# Nanobody variants against a DUF4087 protein

A phenylalanine on a β-strand, near a lysine and a proline-bearing loop, marks this site on a DUF4087 domain-containing protein from Cyanophyceae. The binder is a 120-residue nanobody. All structures and binding changes here are computed, not measured in the lab.

Target sequence: MKPFHFLLFPVPCSLSRSAIPTIISCFFTLNLPANALETRCGWLSNPTPANWFLKDTEGTWTLSVQGGYQASGMENIPDLDGPEYVKTNGNYGYTCACLDVNTESSQMRITSIQSVQPLSLSTCQEDPNLPAW

Starting nanobody: EVQLVESGGGLVQPGGSLTLSCAASGSNFSKYEMAWYRQAPGKKRELVAGIVTSGVAYYMDSVKGRFTISRDNAKNSVYLQMNSLRAEDTAVYYCAASNGMVPKGEYEYWGQGTLVTVSS

Predicted structure:
Amino acid sequence: MKPFHFLLFPVPCSLSRSAIPTIISCFFTLNLPANALETRCGWLSNPTPANWFLKDTEGTWTLSVQGGYQASGMENIPDLDGPEYVKTNGNYGYTCACLDVNTESSQMRITSIQSVQPLSLSTCQEDPNLPAW
Amino acid sequence: EVQLVESGGGLVQPGGSLTLSCAASGSNFSKYEMAWYRQAPGKKRELVAGIVTSGVAYYMDSVKGRFTISRDNAKNSVYLQMNSLRAEDTAVYYCAASNGMVPKGEYEYWGQGTLVTVSS
């Protein structure tokens, strides 16, 4: 009989009241390495229906392509119909924004969108690290 | 710094096909986002299709499924394959390039255009 299975104790939640706590914390260790979100800021572009891109200091990321790829959380993009939204094709256009996202960089894709914060146009226009300047 | 020259326009019957080419001279073609615009007589110039530096293409609704944009970085060229042409596709077609924001209607470099006439 080999006791090496003893080494695989669940991260037990052994803390509650000092004595039995117990092991309760074990649930959370399975989720701790879950997705670390990135904050990416730049030009959020919607040039034609269902085609969405984010242009930041690393390049152009794809959020969606009509009839093809679509990140999860596209519904988190707010209505971009305000004074900081530049219309270039009917109601389509671009704005400056920061997004909290997950990425897959080998294909330059945004895989999930947690939140979108629209910014003033000048924020992106004056950022020396964005490729447009 | 980059010059763009379109070719391939001409007269074609409805339902026909044309391939437009845009040759770029200058450096760093692979870092440019490229687009095709068109302008019909008496109308504003409108975006037709674009292709970002990663090679992802996008289209206006009226041409999606009929037109295909592509790029060949080794030949410093971008192409527009136009199929199932209609009379309303008649326009001067312009190639455009930017190393910055697109689409904002302010592409840095423009060709002189090539005329496409679809007529029966």

Numbering is sequential along each chain, not by an antibody scheme. Every edit is to the binder, and each design is built from the running best.

## CDR3 and the target's strands

In the starting design, binder Lys104 grazes target Tyr94 and Trp133, while Glu108 has no steady contact. Does K104Q/E108Q leave the target bound more firmly?

Yes, far more firmly, as predicted, and both edits are kept. Gln104 rests against target Ser45 and Phe53, while Gln108 remains unengaged. A neutral amide may suit the neighborhood of target Lys55 better than a positive charge, though neither edit is isolated.

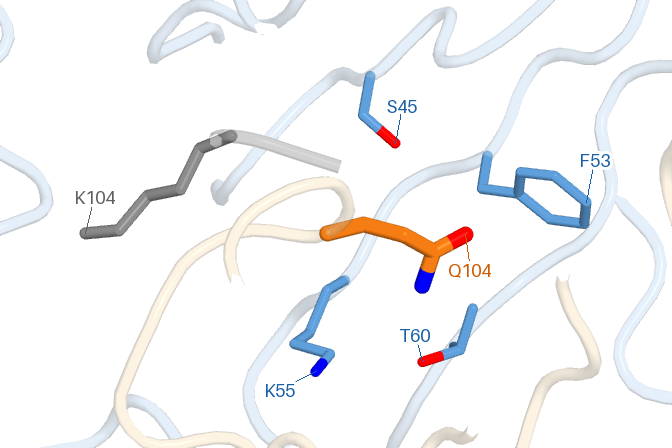
K104Q, with the old binder laid onto the new pose, shows the old side chain in gray, the new in orange, and target Ser45, Phe53, Lys55 and Thr60 in blue. These views use one predicted model apiece and draw its polar contacts as dashes; some don't hold up in repeat predictions, and the text doesn't count them.

## CDR2 and the surroundings of target Phe53

Binder Val52 and Val56 both lie against target Phe53, and Val52 also meets Thr60. Is V52F/V56W neutral for binding?

No, it is predicted to be highly detrimental. No reliable pose emerges, perhaps because two large rings cannot fit where the valines sit.

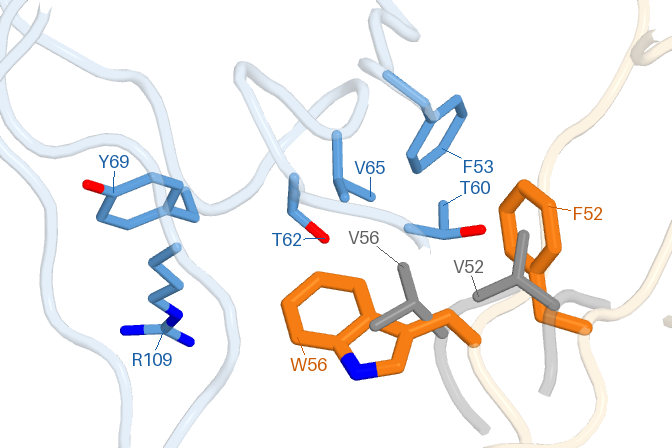
V52F/V56W is shown near target Phe53, Thr60, Thr62 and Val65.

Binder Tyr59 makes a backbone hydrogen bond to target Thr48. Does Y59L help, hurt or do neither?

It hurts predicted binding badly. Leu59 keeps the bond, but neighboring binder Met60 loses its contact with Thr48. The tyrosine side chain may help hold this stretch in shape.

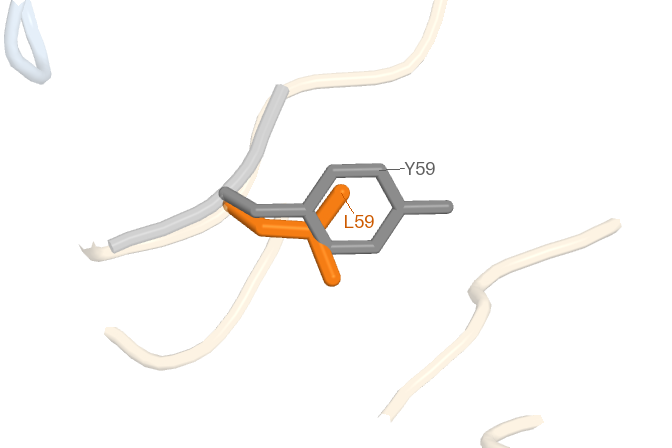
Y59L is shown with no target residue close enough to draw.

T53I/Y59K replaces the same tyrosine along with binder Thr53, which has no steady contact. Is this variant a poorer binder than the running best?

Yes, it is modelled as far poorer. Lys59 makes its backbone bond to target Asn51 instead, and Ile53 stays free. Binder Leu47 gains target Pro47, but Val52 loses Phe53 and Thr60, suggesting that CDR2 sits differently.

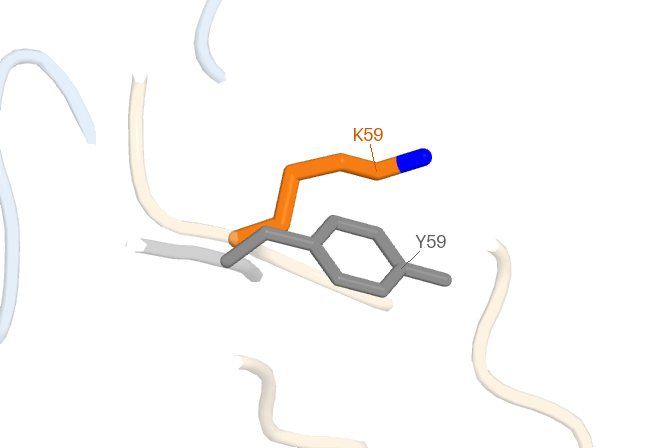
Y59K is shown without target residues, as none lies close enough.

K31H/V52F/N99P/Q104Y spans all three CDRs. Binder Lys31 has no steady contact, Val52 meets target Phe53 and Thr60, Asn99 brushes Trp133, and Gln104 meets Ser45 and Phe53. Which way does affinity shift?

Downward, with a large predicted drop. Phe52 keeps the valine's partners, Tyr104 touches target Ser45 and Pro47, and His31 and Pro99 are unengaged. Binder Val56 loses target Phe53 and Met60 loses Thr48, so the added rings may crowd their neighbors away.

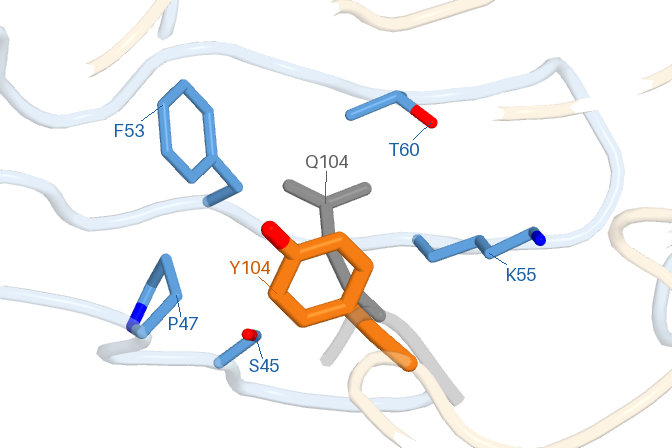
Q104Y is shown among target Ser45, Pro47, Phe53, Lys55 and Thr60.

## The CDR3 tip and its flanking contacts

Binder Val102 now only grazes target Lys55. Does V102Y hold the target more firmly than the running best does?

Yes, more firmly in the prediction, and the edit is carried forward. Tyr102 makes a backbone hydrogen bond to Lys55, while binder Gln104 gains a hydrogen bond to target Ser45 and contact with Pro47. The benefit probably comes from how the loop settles, more than from the ring touching the target.

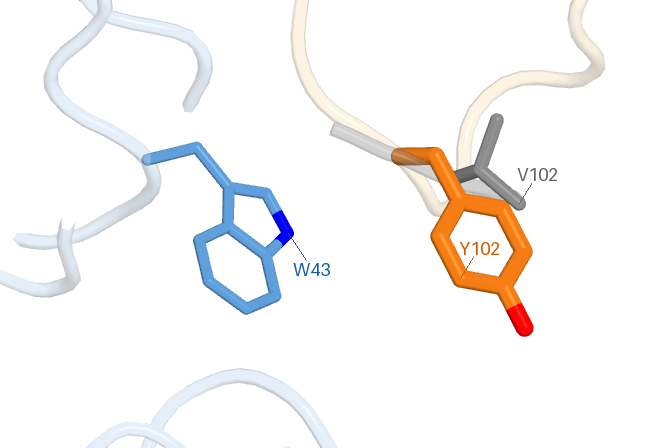
V102Y is shown beside target Trp43.

Binder Glu33 forms a salt bridge with target Lys55 and a hydrogen bond with Thr60. Val56 touches target Phe53, Tyr102 bonds to Lys55, and Glu106 bonds to and leans on Tyr94. Is E33Y/V56A/Y102E/E106D a neutral change?

No, the computed effect is severely detrimental, with no dependable pose. Removing the salt bridge and shortening two contacting side chains are plausible causes, but they cannot be separated.

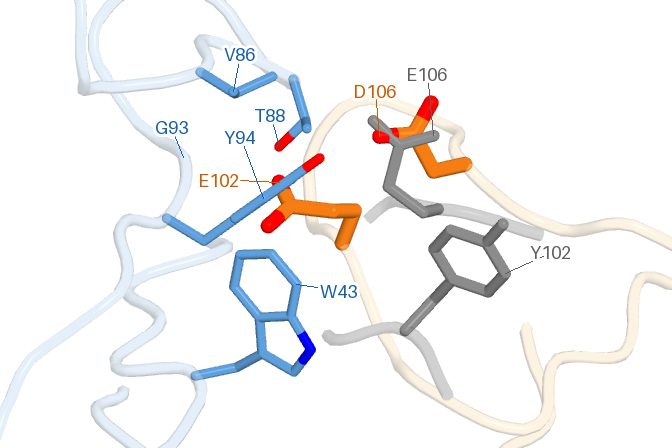
Y102E/E106D is laid onto the earlier design's pose near target Trp43, Val86, Thr88 and Tyr94.

Binder Tyr58 nestles against target Pro47, Asn51 and Phe53, and Pro103 against Trp43 and Tyr94. Asn28 and Tyr32 in CDR1 lack steady contacts. How would you rate N28I/Y32M/Y58L/P103F?

It hurts greatly in the prediction, and the binder cannot be placed with confidence. Losing a flat ring at 58 or a loop-stiffening proline at 103 could spoil the fit.

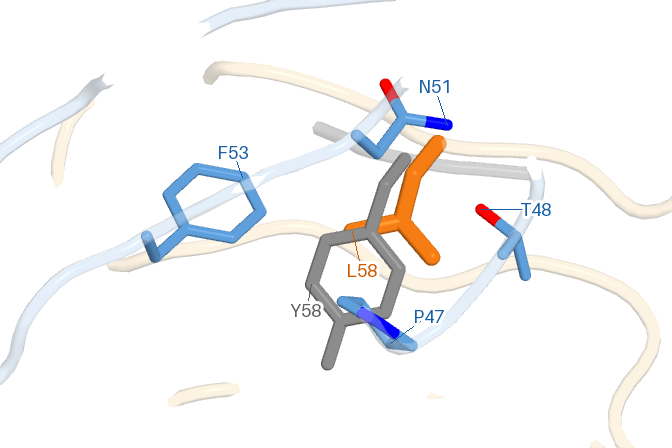
Y58L is shown with target Pro47, Thr48, Asn51 and Phe53.

N28F/N99I/G100Y/P103M again replaces binder Asn28 and Pro103, now with Asn99 and Gly100, which both skim target Lys55. Is this a poorer binder?

Yes, it is expected to be much poorer. Tyr100 reaches target Pro131 and Met103 meets Trp43 and Lys55, while Phe28 and Ile99 find no partner. The contacts gained with V102Y all disappear, suggesting that the loop's shape depends on its glycine, its proline or both.

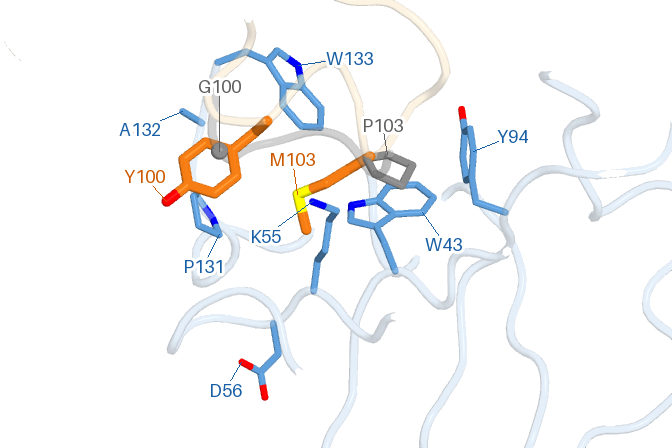
G100Y/P103M is shown near target Trp43, Lys55, Tyr94 and Pro131.

Y32K/Y58F/N99Y/Y102V alters the binder's unengaged Tyr32, its Tyr58 against target Pro47, Asn51 and Phe53, and its Asn99 and Tyr102 at Lys55. In which direction does affinity move?

Upward: predicted affinity rises, and this becomes the running best. Phe58 keeps all three partners, so the hydroxyl seems dispensable. The restored Val102 retains the backbone bond and touches target Trp133. Binder Gln104 adds a hydrogen bond to target Thr60, and Glu106 adds contacts with Thr88 and Trp133. Lys32 and Tyr99 make no steady contact. CDR3 may be seated more snugly, but no single edit can take the credit.

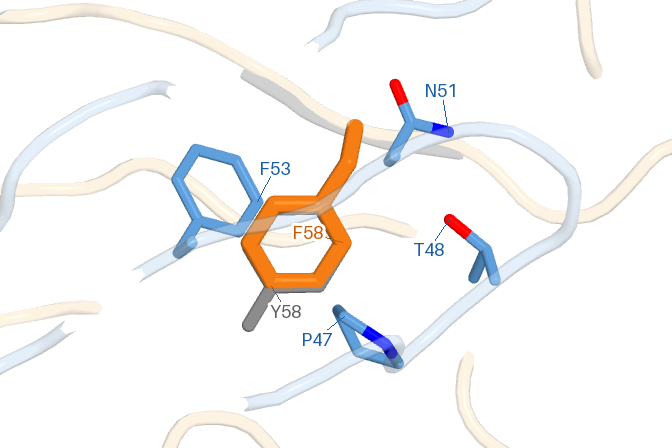
Y58F is shown with target Pro47, Thr48, Asn51 and Phe53.

## Packing by CDR3 and CDR2

Binder Met101 now lies against target Lys55, Asp56, Leu130 and Pro131, with a backbone bond to Trp43. Val56 still touches target Phe53. Does V56Q/M101D give a firmer hold?

No, the modelled hold is far weaker. Gln56 touches target Phe53 and Val65, but Asp101 keeps only Pro131, and binder Gly100, Pro103 and Gln104 each lose a contact. A carboxylate probably suits this partly nonpolar patch poorly, especially beside target Asp56.

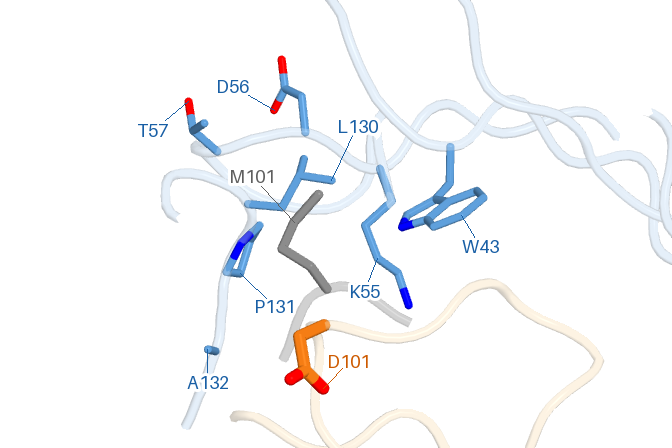
M101D is shown among target Trp43, Lys55, Asp56, Leu130 and Pro131.

M101G alone removes that same methionine side chain. Is it neutral for binding?

No, it is predicted to be detrimental. The backbone bond to target Trp43 survives, but the side-chain packing goes. Binder Gln104 also loses both hydrogen bonds and Glu106 loses target Thr88, so methionine appears to anchor the wider loop.

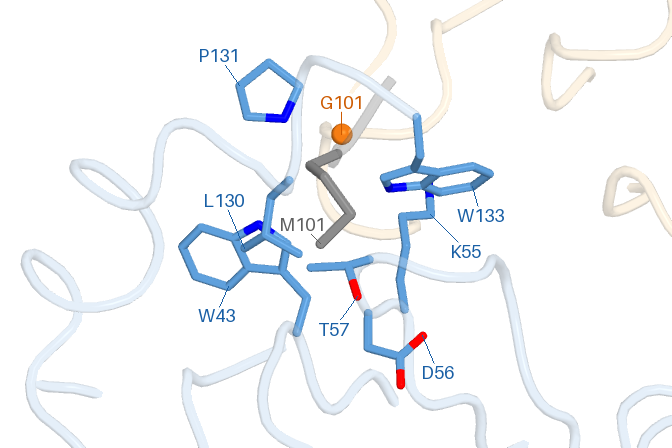
M101G is shown among target Trp43, Lys55, Leu130, Pro131 and Trp133.

E33D/M101G/P103G/Q104S trims that methionine and the salt-bridging Glu33. It also replaces Pro103, against target Trp43, Tyr94 and Trp133, and Gln104, bonded to Ser45 and Thr60. Does it help, hurt or change nothing?

It hurts predicted binding severely. Asp33 keeps the bond to target Thr60 but loses the salt bridge, and the three edited CDR3 residues make only glancing contacts. Binder Lys64 gains hydrogen bonds to target Gln66, apparently too little to offset the lost reach.

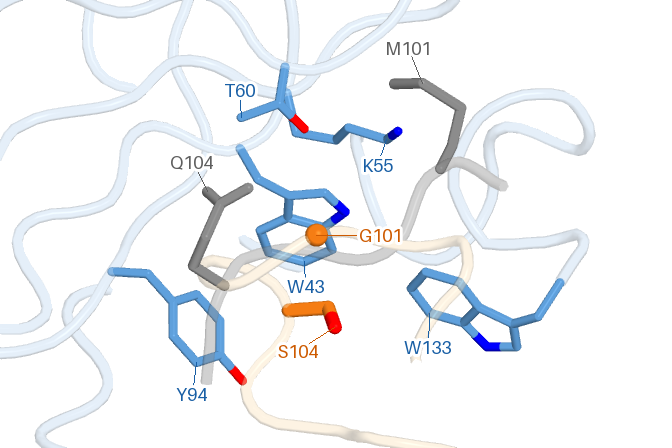
M101G/Q104S is shown near target Trp43, Lys55, Tyr94 and Trp133, with the old binder laid onto the new pose.

Binder Phe58 covers target Pro47, Asn51 and Phe53, while Glu106 bonds to Tyr94 and also touches Thr88 and Trp133. Is F58H/E106G a poorer binder than the running best?

Yes, far poorer by prediction, with no trustworthy pose. A more polar ring and a deleted side chain may weaken two separate patches at once.

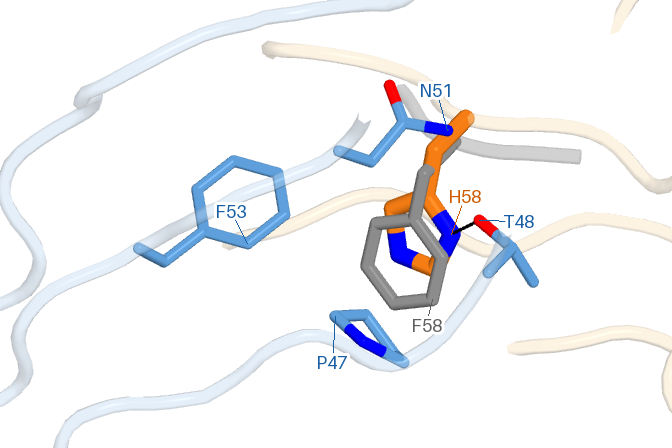
F58H is shown with target Pro47, Thr48, Asn51 and Phe53.

M101G/P103G replaces the binder's methionine beside target Leu130 and its proline among the target's aromatic rings. Which way does affinity go?

Downward, by prediction. The pose shifts, leaving Gly101 grazing target Trp133 and Gly103 grazing Pro47. Binder Ser54, Tyr99 and Gln108 gain contacts, but Met60 loses its packing and Val102 its backbone bond. Two glycines probably loosen the loop. The drop is milder than with E33D/Q104S added, suggesting that at least one of those edits has its own cost.

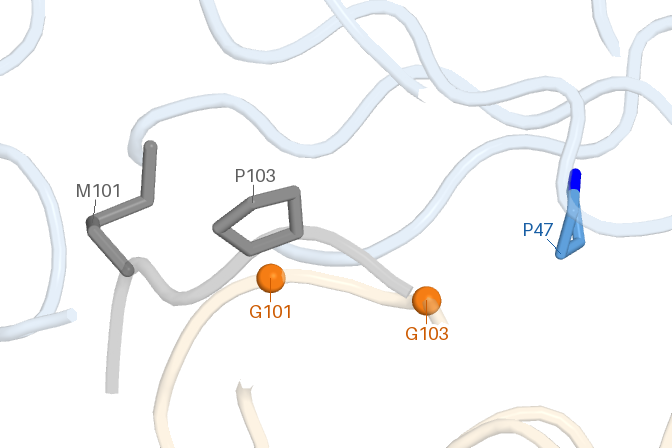
M101G/P103G is shown near target Pro47, with the old binder laid onto the new pose.

## The whole interface

The best design overall carries Y32K/Y58F/N99Y/K104Q/E108Q. Its interface is confidently modelled, and its predicted binding is far better than that of the starting design.

Final nanobody: EVQLVESGGGLVQPGGSLTLSCAASGSNFSKKEMAWYRQAPGKKRELVAGIVTSGVAFYMDSVKGRFTISRDNAKNSVYLQMNSLRAEDTAVYYCAASYGMVPQGEYQYWGQGTLVTVSS

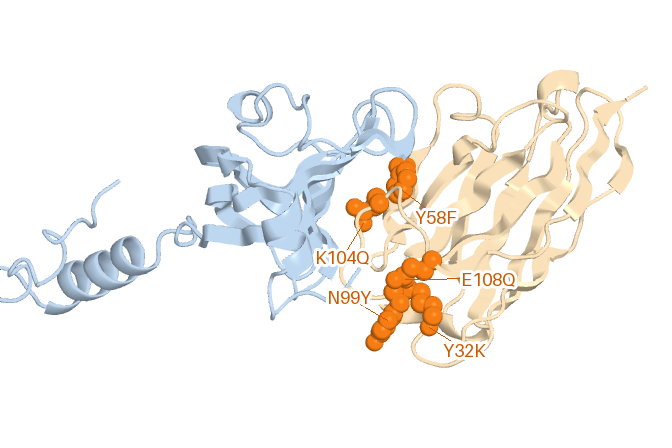
The final complex shows the target in pale blue and the binder in pale orange, with side chains that differ from the start as orange spheres.

Around target Phe53, the predictions favor compact valines at binder positions 52 and 56 and a phenyl ring at 58, supported by Tyr59. In CDR3 they favor a long nonpolar Met101 toward target Leu130 and Pro131, and Pro103 against the aromatic cluster. Position 102 bonds through the backbone and accepts valine or tyrosine.

They also favor polar side chains with enough reach: binder Glu33 for target Lys55, Gln104 for Ser45 and Thr60, and Glu106 for Tyr94. They disfavor extra bulk around target Phe53, replacing binder Tyr59 with leucine or lysine, putting glycine or aspartate at 101, and shortening those polar side chains. Tyr59 and Met101 are supported by single edits, while most other preferences are inferred from edits made together.